# Interface variants of a minibinder against a DUF222 domain-containing protein

Target, DUF222 domain-containing protein: MIPELAAALAGELVRRADDEQRLMREARVDPIAQCRRLLTECREANAEALGTIVRRHGWPTADVVGAPASTAALMILLHAPDLDLQLRCRDLIAEAAADGRCPAVHHAYIADHCAVEEGRPQFYGTRVNPLTLRPYPIRRPQTLDERRRDVGLGPLDEQMRTLRDGG

Starting binder: SFSKEDKKVLKKYRDASSDSEIISILDSIGGKNPLYLSRFLKFIKAKKKEIGPDNVTVDNVVEGVEFAFEFVIQEQLQRDAG

Folding the sequences together gives this model.
């Protein structure tokens, strides 16, 4: 990818993620129907734009668009109302992470997201049931904290304590 | 998606007549995050004003639970992936 195109994609990804974050903060303050609708529309538009970028250029990795823009792409993906896009990008992120082009924690998040959406046990414990405040089922829990450490996550019990106690 | 057990708890949220009942339900399932509760109550209040208290459904309560929790998860995501 030429540097000029990479910089343009980085700027778009960061802008779109920042717009969503602003709308999230506004909906948090006053969760009226209009604020919630604007957030939903933003997420839909961001998912469509990300899908176009990924179809034309592949997953935006940190070595191409920079770390902030690559993280922005992940955040857009995780909030996308499009499971097919999430499944395809999960596979691309897995390949990039295996090649050292993408942080392993980015793969951990999208892999767990997709597993839970498909009704399967997650691998890293990043997804939590919002009703019970407990993790969704976890595959092979005996080795969980080793797998978490390998991708740069802290122990699960520390995550859960922070989440339950308000941090 | 939520299990049948989860949906049973969501019906208790829907049928709760006071904030203290909602706090008790959340505490019974181990929820101690006061920002989560505050966000849920704000959402439910806004929904009741929007559509009327008698028209709030279990699906609206699910929306409220997911809405309230999203901000906690976003902070976690930023710490881990940012």
């Amino acid at each position: 990818m030429i540097p000029e195109l990479a910089a343009a994609l980085a700027g778009e990804l960061v802008r779109r993620a920042d717009d969503e974050q602003r709308l999230m903060r506004e909906a948090r303050v006053d969760p009226i129907a209009q604020c919630r609708r604007l957030l939903t529309e933003c997420r839909e538009a961001n998912a469509e734009a990300l899908g176009t970028i990924v179809r034309r250029h592949g997953w935006p990795t940190a070595d191409v668009v920079g770390a902030p823009a690559s993280t922005a792409a992940l955040m857009i993906l995780l909030h996308a109302p499009d499971l097919d896009l999430q499944l395809r990008c999960r596979d691309l992120i897995a390949e990039a992470a295996a090649d050292g082009r993408c942080p392993a924690v980015h793969h951990a998040y999208i892999a767990d997201h997709c597993a839970v959406e498909e009704g399967r046990p997650q691998f890293y414990g990043t997804r939590v049931n919002p009703l019970t405040l407990r993790p969704y089922p976890i595959r092979r829990p005996q080795t969980l904290d080793e797998r978490r450490r390998d991708v740069g996550l802290g122990p699960l019990d520390e995550q859960m304590r922070t989440l339950r106690d308000g941090g | 998606s939520f299990s049948k057990e989860d949906k049973k708890v969501l019906k208790k949220y829907r049928d709760a007549s006071s904030d203290s009942e909602i706090i008790s339900i959340l505490d019974s399932i181990g929820g101690k995050n006061p920002l989560y509760l505050s966000r849920f109550l704000k959402f439910i209040k806004a929904k009741k004003k929007e559509i009327g208290p008698d028209n709030v459904t279990v699906d609206n309560v699910v929306e409220g639970v997911e809405f309230a929790f999203e901000f906690v998860i976003q902070e976690q995501l930023q710490r881990d992936a940012g």

All structures and binding changes described here were predicted by computer, and none was measured experimentally.

## Binder helices 3 and 4

The first variant had asparagine in place of Glu50, a helix 3 residue that lay against target Ala33 and formed a salt bridge with target Arg36. Computationally, it bound less favorably than the starting design. Asn50 made no lasting target contact, probably because the shorter, neutral side chain could not pair with the arginine. Glu50 was retained.

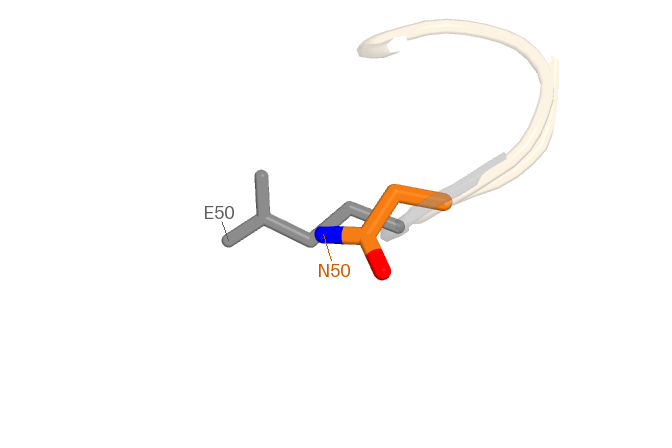
Asparagine (orange) in place of Glu50 (gray), with the old binder overlaid on the new pose and no target residue (blue in close-ups) near enough to be drawn. These views use one predicted model apiece and draw its polar contacts as dashes; some don't hold up in repeat predictions, and the text doesn't count them.

Two helix 4 edits came together: lysine in place of Glu66, which grazed target Pro130, and phenylalanine in place of Leu77, which touched target Met75, Leu78 and Tyr109. Predicted affinity improved, and this became the best design so far. Phe77 kept those partners and added target Thr71 and Leu74, while Lys66 still only grazed the proline. Binder Gln76 lost its hydrogen bond to target Tyr109. The ring plausibly filled this largely hydrophobic patch better, although neither edit was tested alone.

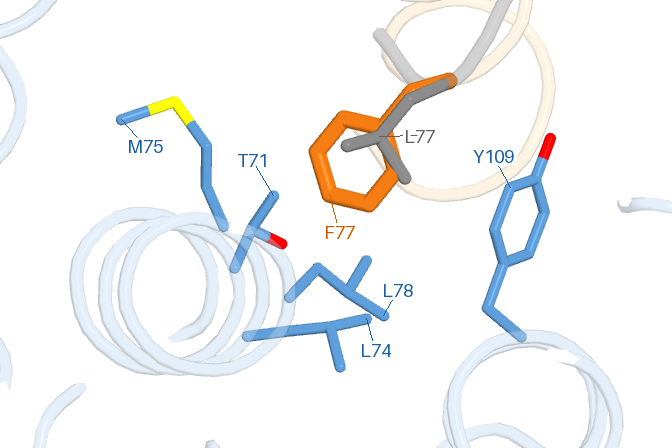
Phenylalanine in place of Leu77, with target Thr71, Leu74, Met75, Leu78 and Tyr109.

Tyrosine in place of Phe71 altered a helix 4 ring resting on target Met24 and Arg28. The edit appeared to leave predicted binding unchanged and was not kept. Tyr71 touched only the arginine, while binder Gln76 gained hydrogen bonds to target Tyr109 and the Thr126 backbone, perhaps offsetting the loss.

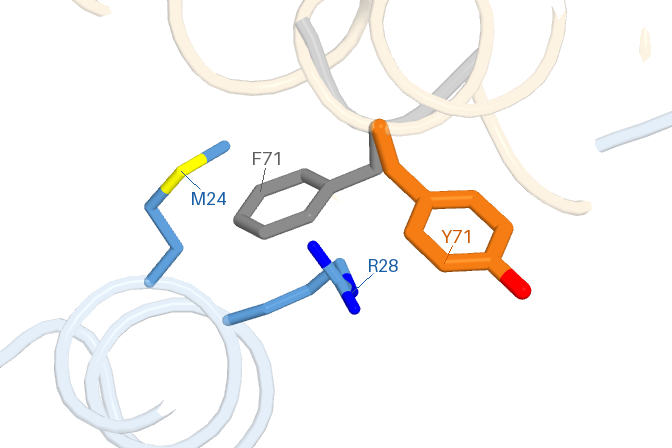
Tyrosine in place of Phe71, with target Met24 and Arg28.

Phenylalanine in place of Tyr36 was combined with aspartate in place of Phe77. Tyr36, in helix 3, had hydrogen-bonded to the backbone of target Pro130 and touched Leu133, while Phe77 had occupied the hydrophobic patch. Computationally, this variant bound far less favorably than the best design so far. Phe36 merely brushed target Pro130, and Asp77 contacted only target Tyr109. Both the missing hydroxyl and the charge facing a nonpolar surface may have contributed.

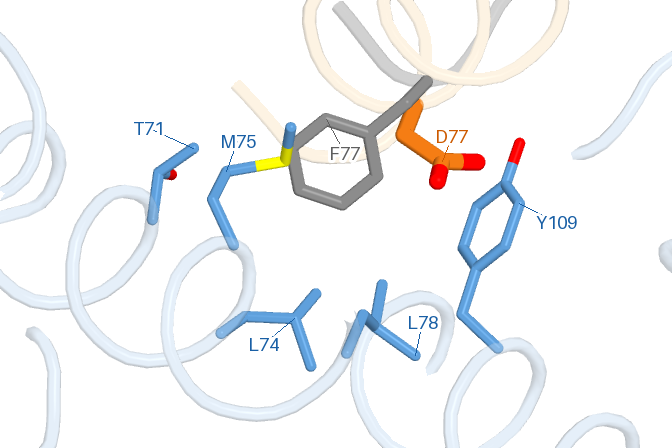
Aspartate in place of Phe77, with target Thr71, Leu74, Met75, Leu78 and Tyr109.

## Contacts around the target's Pro130 loop

Valine in place of Phe69 shortened a helix 4 side chain that touched target Val128, Pro130 and Leu133. Predicted affinity stayed level with the best design so far, and the edit was not adopted. Val69 contacted only the proline, suggesting that the ring's other contacts brought little net benefit.

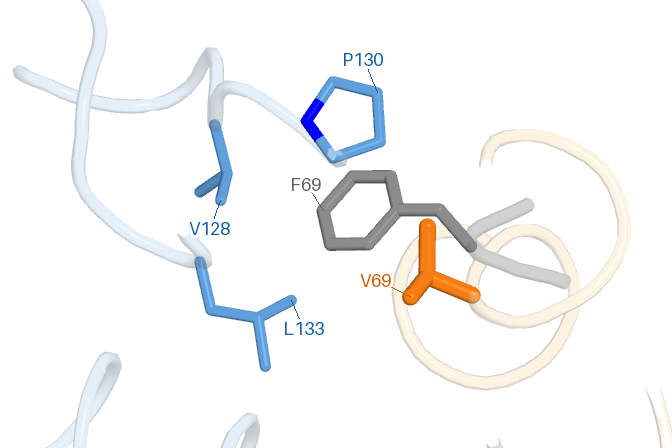
Valine in place of Phe69, with target Val128, Pro130 and Leu133.

Asparagine in place of Tyr36 changed the residue that bonded to the target's Pro130 backbone and leaned on Leu133. This appeared to impair predicted binding, so tyrosine stayed. Asn36 had no stable target contact, and binder Tyr13 left target Leu131, though new contacts formed at target Gly166 and Gly167. Asparagine was probably too short to offer a hydrogen bond where the tyrosine hydroxyl had.

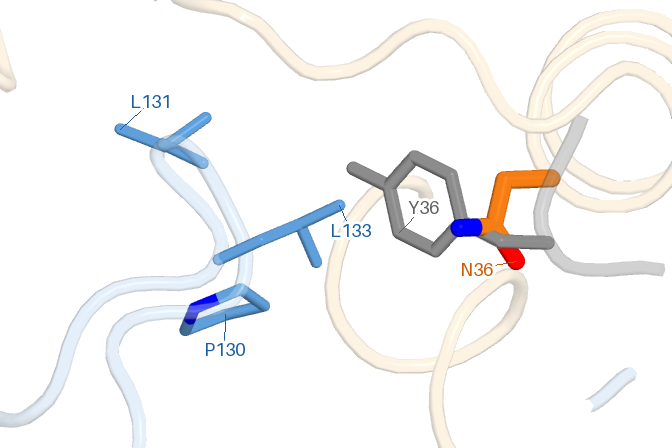
Asparagine in place of Tyr36, with target Pro130, Leu131 and Leu133.

Alanine in place of Phe69 removed the ring lying against target Val128, Pro130 and Leu133. Computationally, this variant bound more favorably than the best design so far and replaced it. Ala69 touched only the proline, but binder Ile73 reached target Val128, and binder Tyr36 gained a hydrogen bond to the target's Leu131 backbone. A methyl group may have let these neighbors settle against the loop in a way that phenylalanine and branched valine did not.

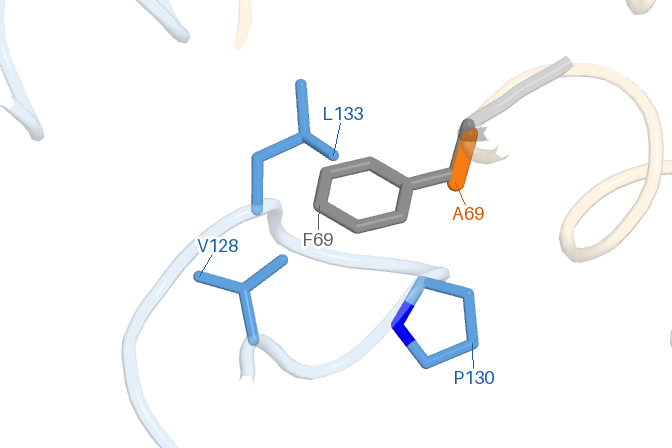
Alanine in place of Phe69, with target Val128, Pro130 and Leu133.

Glutamine in place of Leu10, a helix 1 contact with target Leu131, was paired with glutamate in place of Gly30, a loop residue that skimmed target Arg134 and Arg164. Predicted affinity declined, and both edits were dropped. Neither new residue held a target contact, and binder Phe2, Tyr13 and Asn33 also lost interactions. Glutamine may have disturbed the hydrophobic cluster around target Leu131, or losing glycine may have strained the binder's loop.

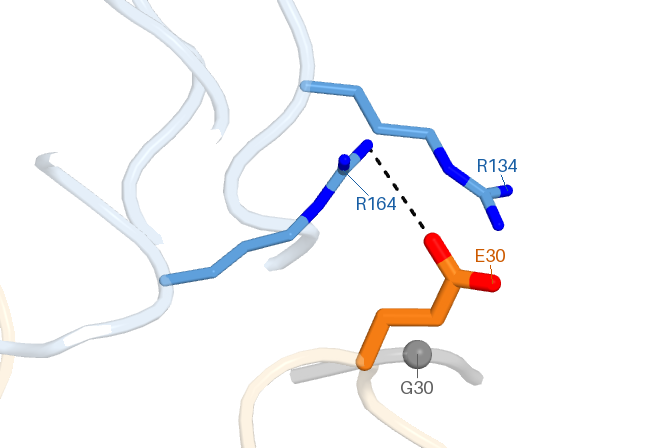
Glutamate in place of Gly30, with target Arg134 and Arg164.

In helix 4, leucine in place of Val61, which had no persistent target contact, accompanied leucine in place of Val65, which touched target Pro130 and Leu131. Computationally, the variant bound less favorably than the best design so far. Leu61 still did not engage the target, and Leu65 touched only target Leu131, from which binder Val9 and Tyr13 separated. Added bulk at either position may have shifted the helices.

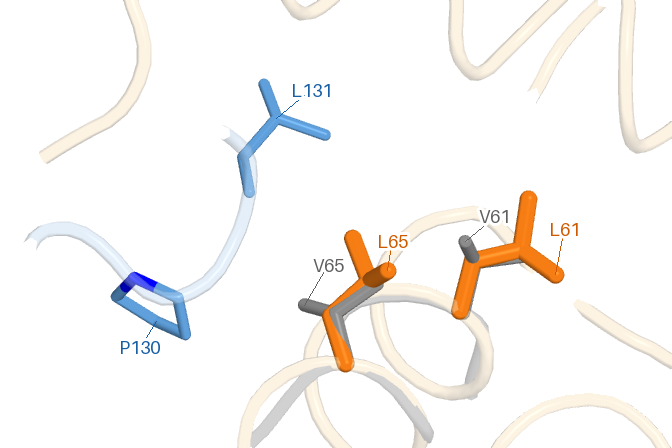
Leucines in place of Val61 and Val65, with target Pro130 and Leu131.

## The loop between binder helices 2 and 3

Valine in place of Gly31 added a side chain at a loop position with no lasting target contact. The edit appeared to improve predicted binding greatly and was carried forward. Val31 rested on target Thr132. The backbones of binder Ile29 and Lys32 gained hydrogen bonds to target Arg164, and binder Asn33 gained one to the target's Thr162 backbone, although binder Tyr36 lost its bond to target Leu131. Valine may have held the flexible loop in a shape suited to this backbone pairing.

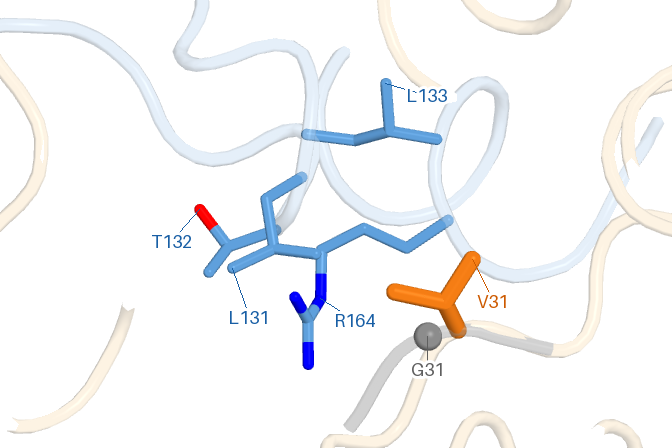
Valine in place of Gly31, with target Leu131, Thr132, Leu133 and Arg164.

Arginine in place of Gly30, whose backbone now bonded to target Arg164, came with tryptophan in place of Val31, the contact with target Thr132. Predicted affinity fell far below that of the best design so far. Arg30 sat near the like charge of target Arg134, Trp31 lay on target Leu133, and binder Phe2 and Asp6 lost contacts with the target loop. Charge repulsion, crowding or both were plausible causes.

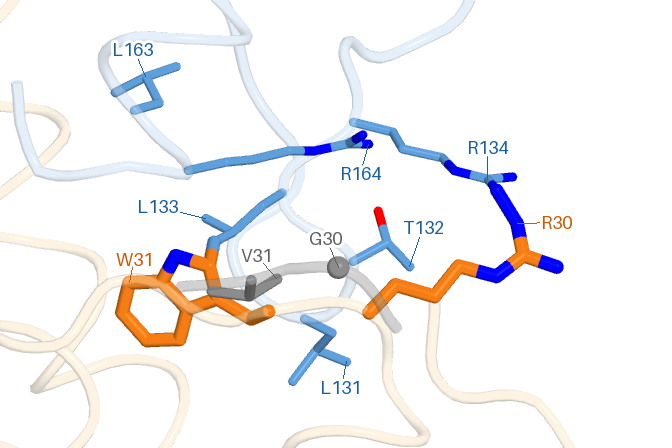
Arginine in place of Gly30 and tryptophan in place of Val31, with target residues including Thr132, Leu133, Arg134 and Arg164.

## Binder helices facing the target's N-terminal region and Pro130 loop

Serine in place of Glu70 changed the helix 4 residue that formed a salt bridge with target Arg43. The edit appeared not to affect predicted binding and was set aside. Ser70 only grazed target Met24, while binder Leu35 gained contact with target Arg28. The salt bridge seemed dispensable.

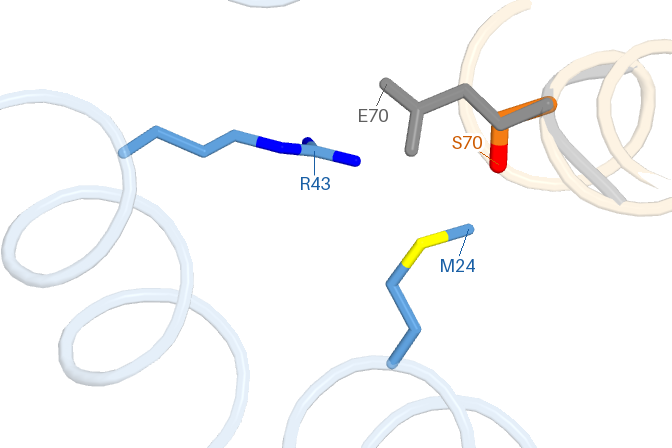
Serine in place of Glu70, with target Met24 and Arg43.

Tyrosine in place of Val65 put an aromatic ring at a position touching target Pro130 and Leu131. Computationally, this variant bound far less favorably than the best design so far. Tyr65 kept only the leucine contact, binder Asp6 lost its hydrogen bond to target Asn129, and binder Val9 left target Leu131. The ring may have pushed helix 1 from the loop, outweighing a new salt bridge between binder Glu63 and target Arg36.

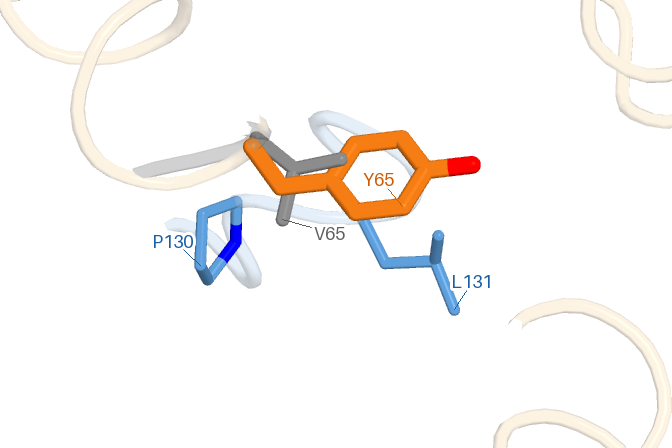
Tyrosine in place of Val65, with target Pro130 and Leu131.

Tryptophan in place of Val65 changed the same contact with target Pro130 and Leu131. Predicted affinity dropped sharply, and valine was retained. Trp65 touched both residues, so its own contacts did not explain the decline. Binder Asn33 and Arg39 lost hydrogen bonds to the target backbone at Thr162 and Arg28, respectively, suggesting that the bulk shifted the wider interface.

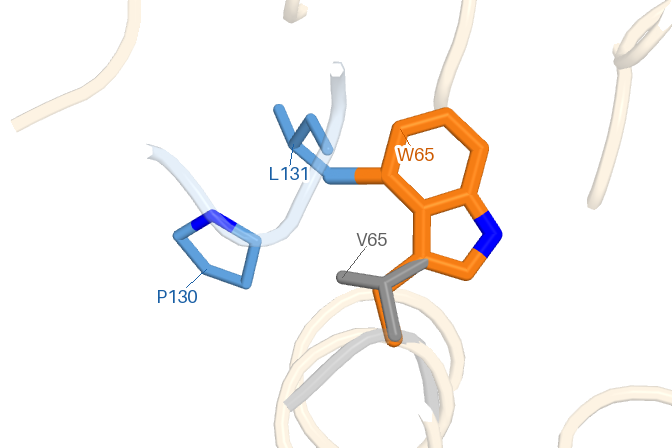
Tryptophan in place of Val65, with target Pro130 and Leu131.

In helix 3, glutamine in place of Leu35, which brushed target Arg28, was combined with glutamine in place of Phe43, which lay against target Pro31 and Arg36. The pair appeared to impair predicted binding severely and was discarded. Gln35 held no target contact, Gln43 only skimmed target Val29, and binder Lys42 left target Pro31. Lost nonpolar packing was a likely cause, though the edits were not separated.

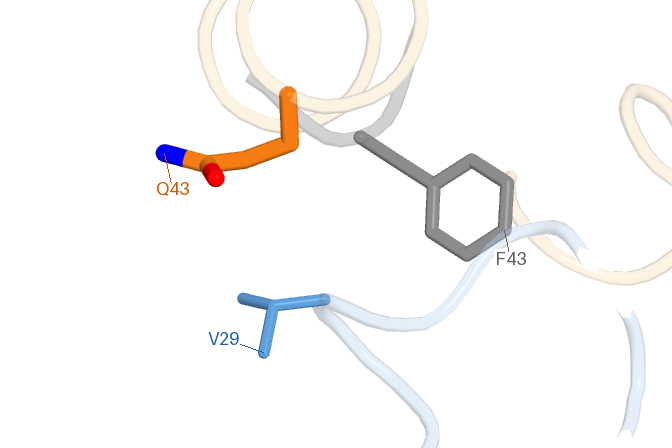
Glutamine in place of Phe43, with target Val29 and the old binder overlaid on the new pose.

Proline in place of Val9, a helix 1 contact with target Leu131, accompanied leucine in place of Glu70, the partner of target Arg43. Computationally, this variant bound less favorably than the best design so far. Leu70 touched target Met24 and Arg43, but neither Pro9 nor binder Tyr13 held target Leu131. Proline may have distorted helix 1, although a cost from Leu70 could not be excluded.

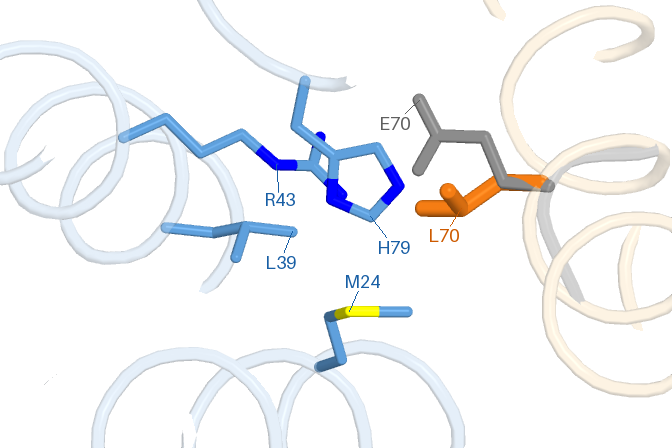
Leucine in place of Glu70, with target Met24, Leu39, Arg43 and His79.

Glutamate in place of Asp6 lengthened a helix 1 side chain that hydrogen-bonded to target Asn129 and touched Leu131. Predicted affinity did not depart from that of the best design so far, and aspartate stayed. Glu6 preserved both interactions, suggesting room for either acid.

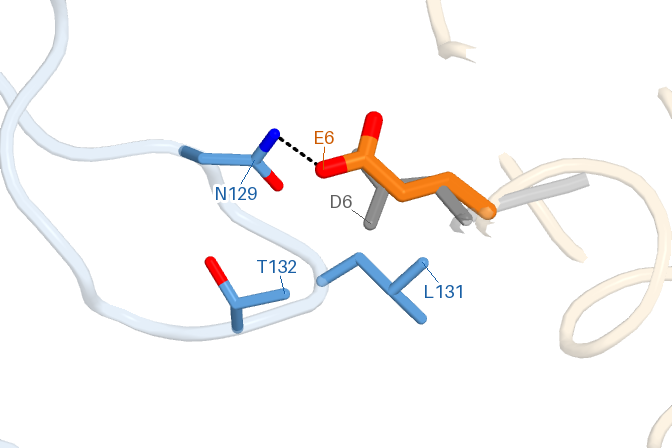
Glutamate in place of Asp6, with target Asn129, Leu131 and Thr132.

## The whole interface

The best design overall carried valine in place of Gly31, lysine in place of Glu66, alanine in place of Phe69 and phenylalanine in place of Leu77. It was predicted to bind far better than the start, with a confidently modelled interface.

Final binder: SFSKEDKKVLKKYRDASSDSEIISILDSIGVKNPLYLSRFLKFIKAKKKEIGPDNVTVDNVVEGVKFAAEFVIQEQFQRDAG

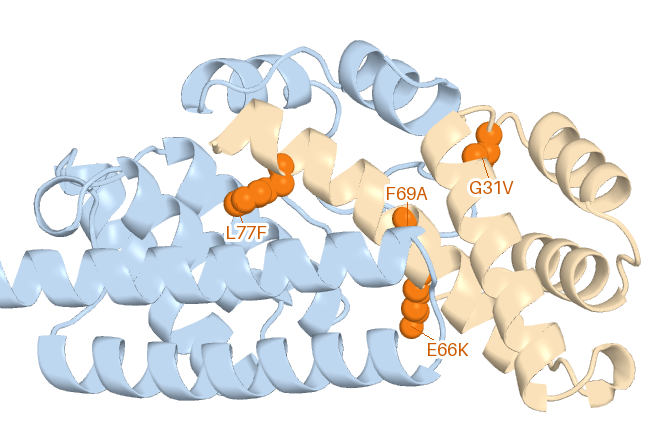
The final complex, with the target pale blue, the binder pale orange and side chains that differ from the start as orange spheres.

At the target's Pro130 loop, the predictions favored compact binder residues, valine at 65 and alanine at 69, alongside a hydrogen-bonding Tyr36 and nonpolar Val9, Leu10 and Tyr13 around target Leu131. In the binder's loop, they favored Gly30 followed by Val31, with backbone hydrogen bonds to target Arg164. On the target's helices, the preferred designs placed Phe77 in the patch around target Leu78 and Tyr109, and Phe43 against target Pro31 and Arg36. Glutamate was preferred to asparagine at binder position 50, whereas Glu6, Ser70 and Tyr71 were tolerated.

The predictions argued most clearly against large aromatic residues at binder position 65, and also against shortening Tyr36 to asparagine. Less certainly, because these edits came in pairs, they disfavored polar replacements at 10, 43 and 77, proline at 9, charge at 30 and tryptophan at 31.